# Nanobody design against a UBA domain-containing protein

Target, a UBA domain-containing protein from Actinomycetota: MSTANLQTGPDLELEMVERWRAESLVRAGYDHESAAVLAASHEVDLHLATHLLEAGCSIDLALQILL

Starting nanobody, numbered sequentially along the chain: QVQLVESGGGLVQAGGSLRLSCAASGRTDGIILTGWFRQAPGKEREIVGAIKWSNGRTYYADSVRGRVTISRDYAQNTVYLQMNSLKPEDTAVYYCAAIVPLGYLYGGQSEYSLYWGQGTQVTVSS

In silico complex, binder last:
């Protein structure tokens, strides 16, 4: 196959992980923009982020706590 | 496990003050965050504020900003919620909650437990 398939390396894996993280955060209740910010911050724990919303934390305050 | 007990609720006139306490016992050395939440009848539970145990930083919901202060007594494992200039809309059951990491899930993510107290009623009369 051509060199165009070089998209399968580590950069593609990182993009897939970030997309999965963002989708998970949207399912947990974050808006798309907040989810994208949190997903790109790889040190942010998704389970902690989910627990904050489940407890009744607002998205804005969850971002302040996590970031 | 962690047990949380709230105290200090009661009936207060509008404009008054109350201090709530959240006493933690059990395996408290793992707590990373304590939050105060409230739930009025027919409404969803909402955050009032939180304190990070590692650095003491506090966070407050806009609806209470400037009227509440969260503090911690490390020696007694107690978190306080000082509420001033109380309004009738502050009437609710107030809960404290603690977040404790438990370990890793597959894939490197942490597992957390969220522990709740039983709540204390705050009623603000006009």
């Amino acid at each position: 196959m051509s060199t165009a398939n070089l998209q399968t390396g580590p950069d593609l894996e990182l993009e897939m992980v970030e997309r999965w993280r963002a989708e998970s955060l949207v399912r947990a209740g974050y808006d798309h923009e907040s989810a994208a910010v949190l997903a790109a911050s790889h040190e942010v724990d998704l389970h902690l982020a989910t627990h904050l919303l489940e407890a009744g934390c607002s998205i804005d305050l969850a971002l302040q706590i996590l970031l | 496990q962690v047990q949380l007990v709230e105290s200090g609720g009661g009936l207060v006139q509008a404009g008054g003050s109350l201090r709530l306490s959240c006493a933690a016992s059990g395996r408290t050395d793992g707590i990373i965050l304590t939050g105060w939440f409230r739930q009025a009848p027919g409404k969803e539970r909402e955050i009032v504020g939180a304190i990070k145990w590692s650095n003491g930083r506090t966070y407050y919901a806009d609806s209470v900003r400037g009227r509440v202060t969260i503090s911690r007594d490390y020696a007694q494992n107690t978190v306080y919620l000082q509420m001033n200039s109380l309004k009738p809309e502050d009437t609710a059951v107030y809960y404290c909650a603690a977040i404790v990491p438990l370990g890793y899930l597959y894939g490197g993510q942490s597992e957390y437990s969220l522990y709740w107290g039983q709540g204390t009623q705050v009623t603000v009369s006009s």

Every structure and every effect on binding described here was computed rather than measured.

## 1. T58A and G108Y

The first mutant, T58A in CDR2 with G108Y in CDR3, came out behind the starting design in the prediction. Neither position made steady contact with the target before or after, so the contacts did not explain the decline. The starting design remained the parent sequence.

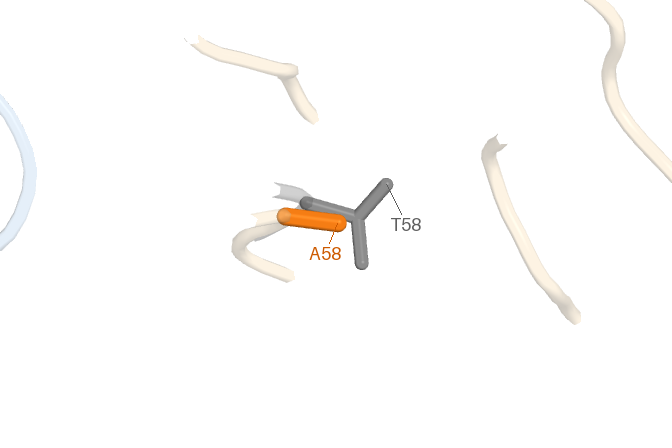
T58A, with the old side chain gray and the new one orange; target residues, blue in other close-ups, were too distant to draw. Throughout, dashed lines are the polar contacts of just the one model drawn; the description keeps to bonds found in a majority of the models.

## 2. G108Y and S113E

Pairing G108Y with S113E in CDR3 left predicted affinity about level, and neither replacement was kept. In a shifted pose, Y108 lay against target L14, V17, R21, S41 and H42 and hydrogen-bonded to E18, while E113 made no lasting contact. Binder R45 lost its hydrogen bonds to the backbone of target E54 and A55, so gains and losses may have cancelled.

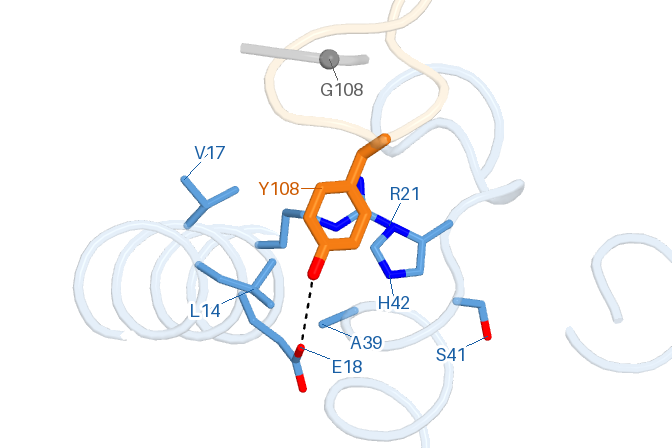
G108Y near target L14, V17, E18, R21, S41 and H42, with the old binder laid onto the new pose.

## 3. L33V and L105A

Predicted affinity fell sharply with L33V in CDR1 and L105A in CDR3. Binder L33 had rested against target I65, whereas L105 had no steady partner. Valine may have been too short, but the mutant could not be placed reliably on the target, leaving the cause uncertain.

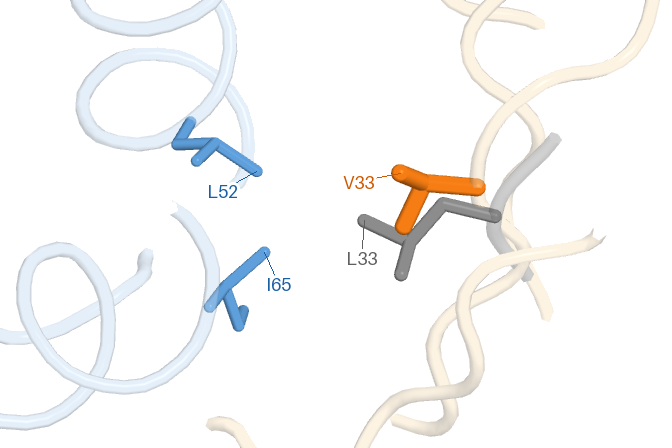
L33V beside target L52 and I65.

## 4. I32V and Y59Q

Combining I32V in CDR1 with Y59Q in CDR2 gave a far inferior mutant by the score. Binder I32 had no regular contact, but Y59 had covered target L61, Q64 and I65. No dependable pose emerged. Polar glutamine was plausibly a poor substitute for an aromatic ring on this largely hydrophobic helical patch.

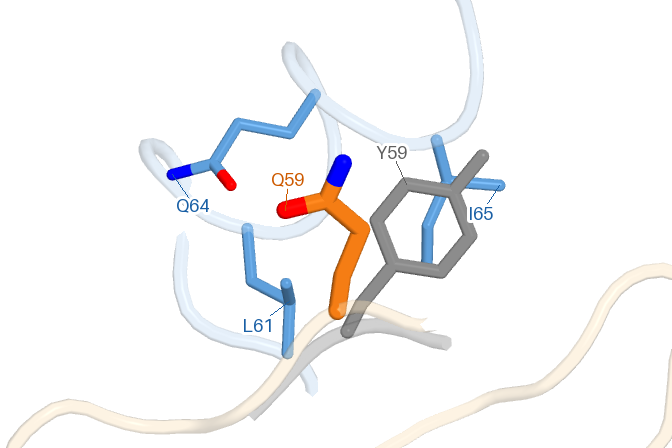
Y59Q with target L61, Q64 and I65.

## 5. Y59L and I99M

The Y59L and I99M mutant came out far behind in the prediction. Both replacements altered packing residues, Y59 at the patch around target L61 and CDR3's I99 at target L48, and the binding mode became uncertain. Staying hydrophobic was evidently insufficient, suggesting that shape mattered at one or both sites.

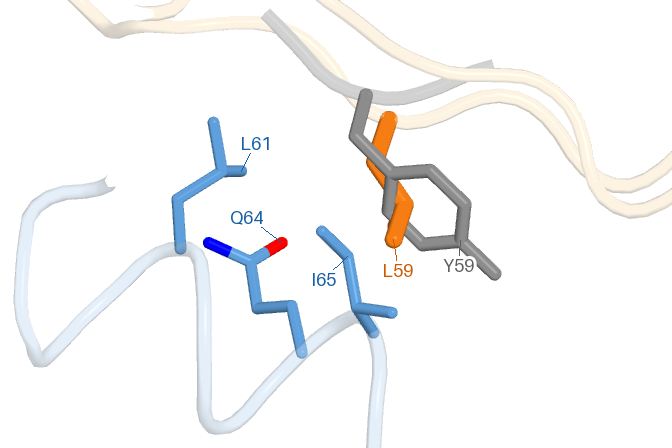
Y59L next to target L61, Q64 and I65.

## 6. Y59G and Y112Q

With Y59G and Y112Q, predicted affinity fell steeply. Binder Y112, in CDR3, had lain against target D45, H47 and L48. Removing its ring along with that of Y59 probably stripped packing surface from separate patches, and no convincing complex was modelled.

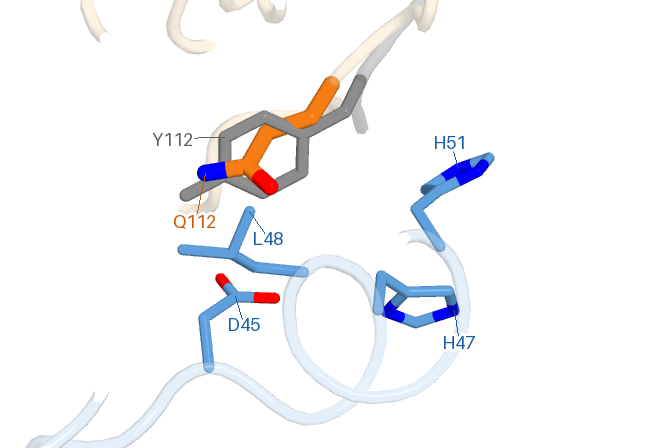
Y112Q laid onto the parent's pose, near target D45, H47, L48 and H51.

## 7. Y59R and Y112H

Another pair at these positions, Y59R and Y112H, was far inferior by the score. Arginine brought charge to a position that had faced target L61 and I65, and histidine offered a smaller ring toward target H47 and L48. Either could have hurt, but there was no trustworthy pose to inspect.

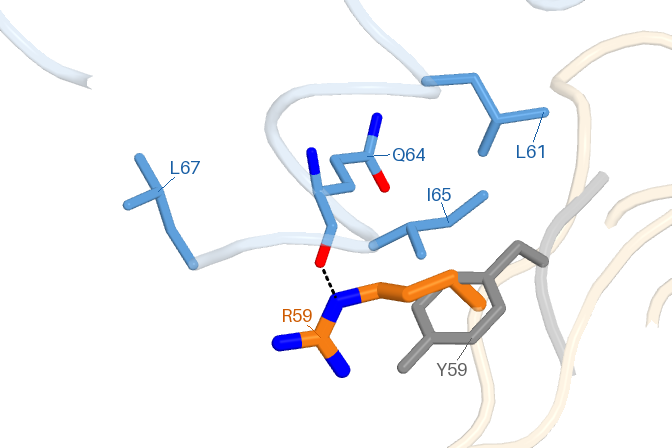
Y59R alongside target L61, Q64, I65 and L67.

## 8. I32V and P101K

Predicted affinity rose with I32V and CDR3's P101K, and this mutant became the parent sequence. Neither position touched the target steadily, before or after. Elsewhere, binder I99 gained packing against target H51 and L52, and the S110 backbone gained a hydrogen bond to target H47, while L33 loosened from target I65 and R45 from target A55.

The effect seemed indirect, perhaps because removing proline let CDR3 settle differently. The presence of I32V here also pointed to Y59Q as the likelier problem in mutant 4.

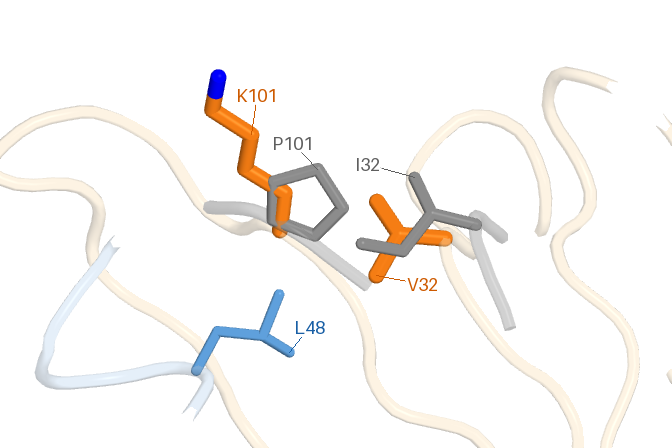
I32V and P101K, shown with target L48.

## 9. L33D and S113D

Introducing L33D and S113D put the mutant far behind its new parent in the prediction. Binder L33 had only grazed target L52 and I65, and S113 had brushed target H51. The pose became unreliable, possibly because aspartate at position 33 was costly to shield from water beside hydrophobic residues.

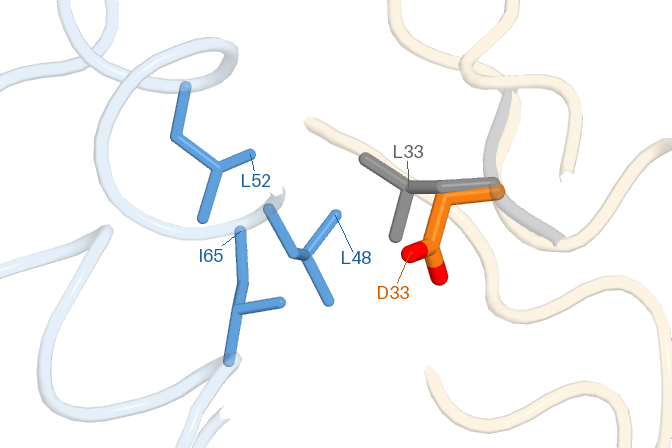
L33D laid onto the parent's pose, beside target L48, L52 and I65.

## 10. I99V and L114V

The CDR3 replacements I99V and L114V were inferior by the score. Where I99 had packed against target L48, H51 and L52, V99 only skimmed L48. Binder position 114 exchanged target A55 for H51. Each side chain lost a carbon, and the shorter reach likely loosened the fit along this helix.

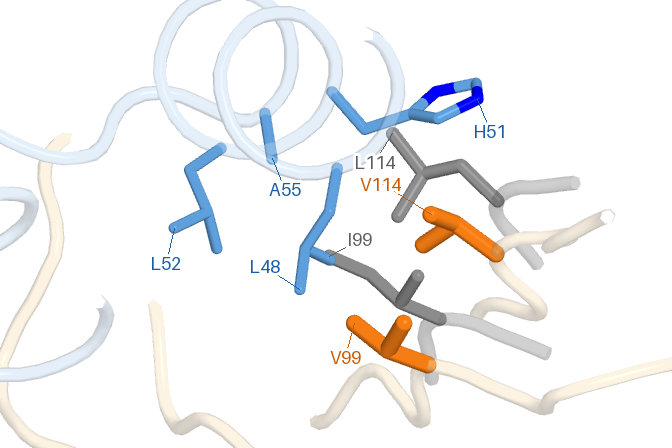
I99V and L114V with target L48, H51, L52 and A55.

## 11. L33I and Q109E

L33I together with CDR3's Q109E came out ahead in the prediction, and both were carried forward. I33 packed against target L48, whereas leucine had made only glancing contacts. Q109 had scarcely reached target W20, D45 and H47, but E109 leaned on H47 and hydrogen-bonded to it, as suits a carboxylate beside histidine. Either replacement could have supplied the gain.

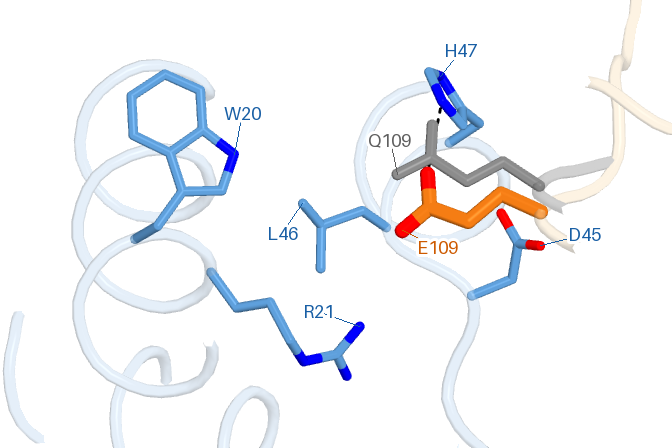
Q109E among target W20, R21, D45, L46 and H47.

## 12. Y59K and E109A

A large fall in predicted affinity followed Y59K and E109A. Alanine could not keep the side-chain hydrogen bond to target H47, and lysine lacked the flat face that tyrosine had presented to target L61, Q64 and I65. No credible pose was found, and the two effects could not be separated.

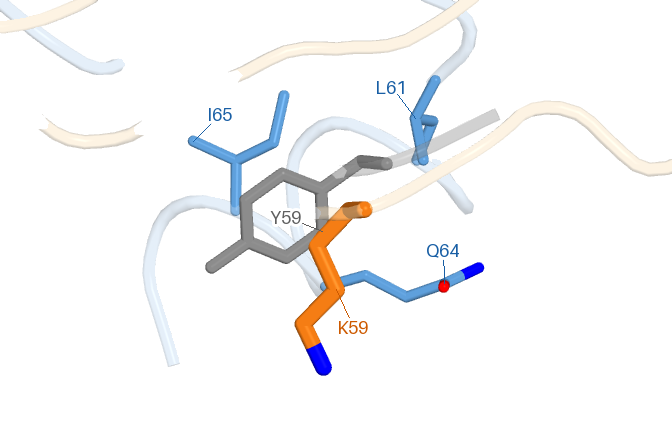
Y59K near target L61, Q64 and I65.

## 13. Y112D and L114F

By the score, the Y112D and L114F mutant was far inferior. Its placement was unresolved, but the parent's contacts suggested reasons. Aspartate removed the ring packed against target D45, H47 and L48 and risked repelling D45, while phenylalanine may have crowded target E54 and A55.

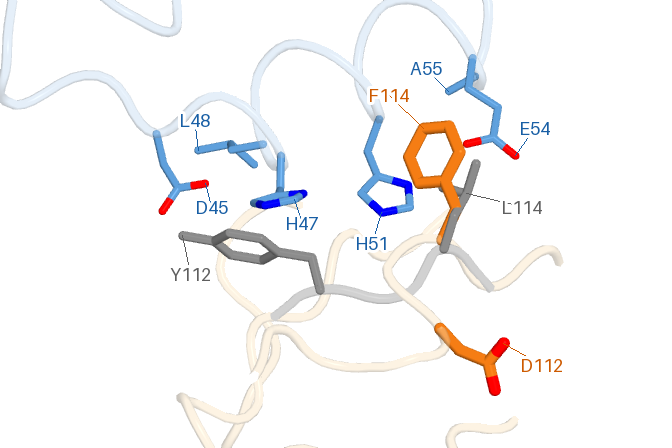
Y112D and L114F laid onto the parent's pose, with target D45, H47, L48, H51, E54 and A55.

## 14. Y59R and I99N

Y59R with I99N came out behind in the prediction. In a shifted pose, R59 hydrogen-bonded to target Q64 but no longer reached L61, and N99 hydrogen-bonded to target D45 but gave up H51 and L52. Binder R45 also lost its bond to the target A55 backbone. The new polar contacts apparently did not repay these losses.

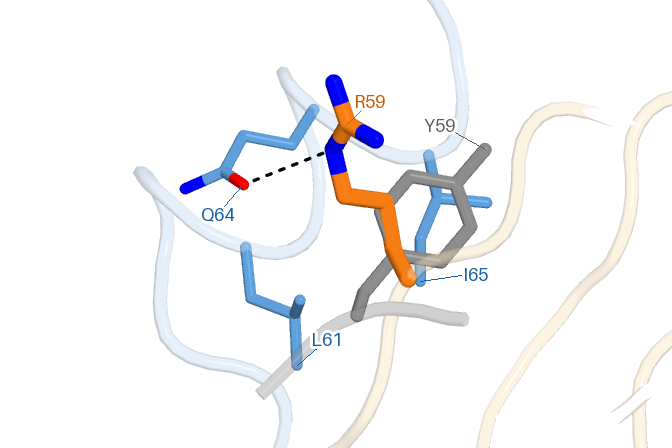
Y59R beside target L61, Q64 and I65.

## 15. I99M and L114Y

Predicted affinity fell a long way with I99M and L114Y, and no pose could be assigned with confidence. I99 had fitted against target L48, H51 and L52, and L114 against target E54 and A55. Flexible methionine or bulky tyrosine may have disturbed that fit, consistent with mutants 5 and 13.

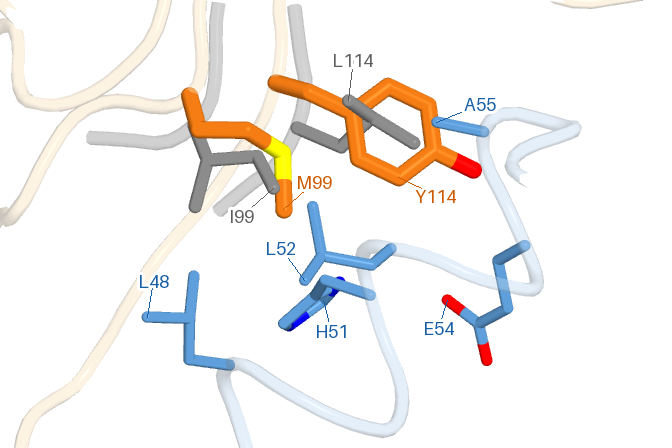
I99M and L114Y near target L48, H51, L52, E54 and A55.

## 16. K101R and G108Y

The mutant carrying K101R and G108Y was superior by the score and became the parent sequence. R101, like lysine, had no steady contact, while Y108 added packing against target E43. Binder Y112 gained a hydrogen bond to target D45, although E109 now sat near that same negative charge. G108Y had brought no gain in mutants 1 and 2, so any benefit from it probably depended on the surrounding sequence.

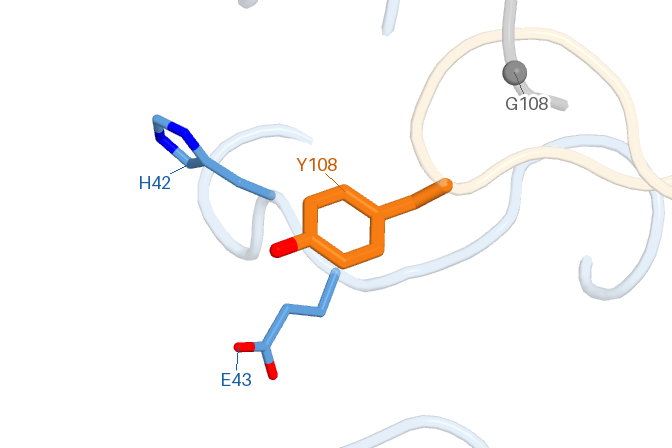
G108Y near target H42 and E43, with the old binder laid onto the new pose.

## 17. Y59I and L114I

Y59I and L114I left the mutant far behind in the prediction and were not kept. I59 still touched target L61, Q64 and I65, while I114 moved from target E54 and A55 to H51. Binder K52 lost its packing against target I65, and Y112 its backbone hydrogen bond to target H51. These losses may have contributed, though they did not clearly account for so large a drop.

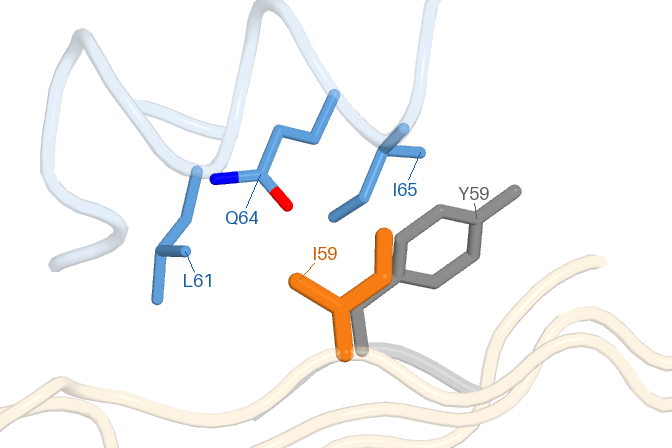
Y59I with target L61, Q64 and I65.

## Final design

Mutant 16 was the best overall, far ahead of the start in the prediction. It carried I32V, L33I, P101R (by way of lysine), G108Y and Q109E.

Final sequence: QVQLVESGGGLVQAGGSLRLSCAASGRTDGIVITGWFRQAPGKEREIVGAIKWSNGRTYYADSVRGRVTISRDYAQNTVYLQMNSLKPEDTAVYYCAAIVRLGYLYGYESEYSLYWGQGTQVTVSS

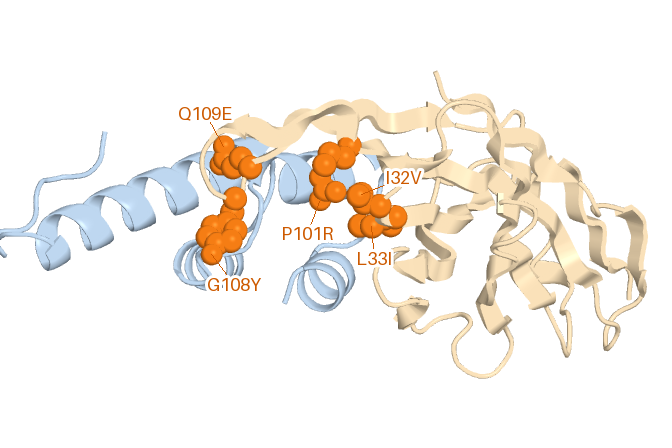
The final complex, with the target pale blue, the binder pale orange and side chains that differ from the start as orange spheres.

## What the predictions favored

The predictions favored keeping the central packing residues. These were binder Y59 against target L61, Q64 and I65; I99 against target L48, H51 and L52; Y112 against target D45, H47, L48 and H51; and L114 against target E54 and A55. Tyrosine rings seemed to suit positions 59 and 112, and medium-sized branched side chains of just the original shape suited 99 and 114. Every mutant altering any of them fell behind, although replacements always came in pairs.

Supporting this core, framework F37, R45 and W116 gathered around target A55, binder I47 met target C57 and L61, and binder K52 hydrogen-bonded to the target I65 backbone.

Predicted gains came from the surrounding loop positions. The favored combination had isoleucine at 33 against target L48, tyrosine at 108 against target E43, and glutamate at 109, though its hydrogen bond to target H47 did not persist. Valine at 32 and a basic residue at 101 made no steady contact, so any help was probably indirect.

The predictions disfavored mutants with valine or aspartate at 33, smaller or charged residues in place of Y59 or Y112, shorter, polar or more flexible side chains at 99, and aromatic or beta-branched ones at 114.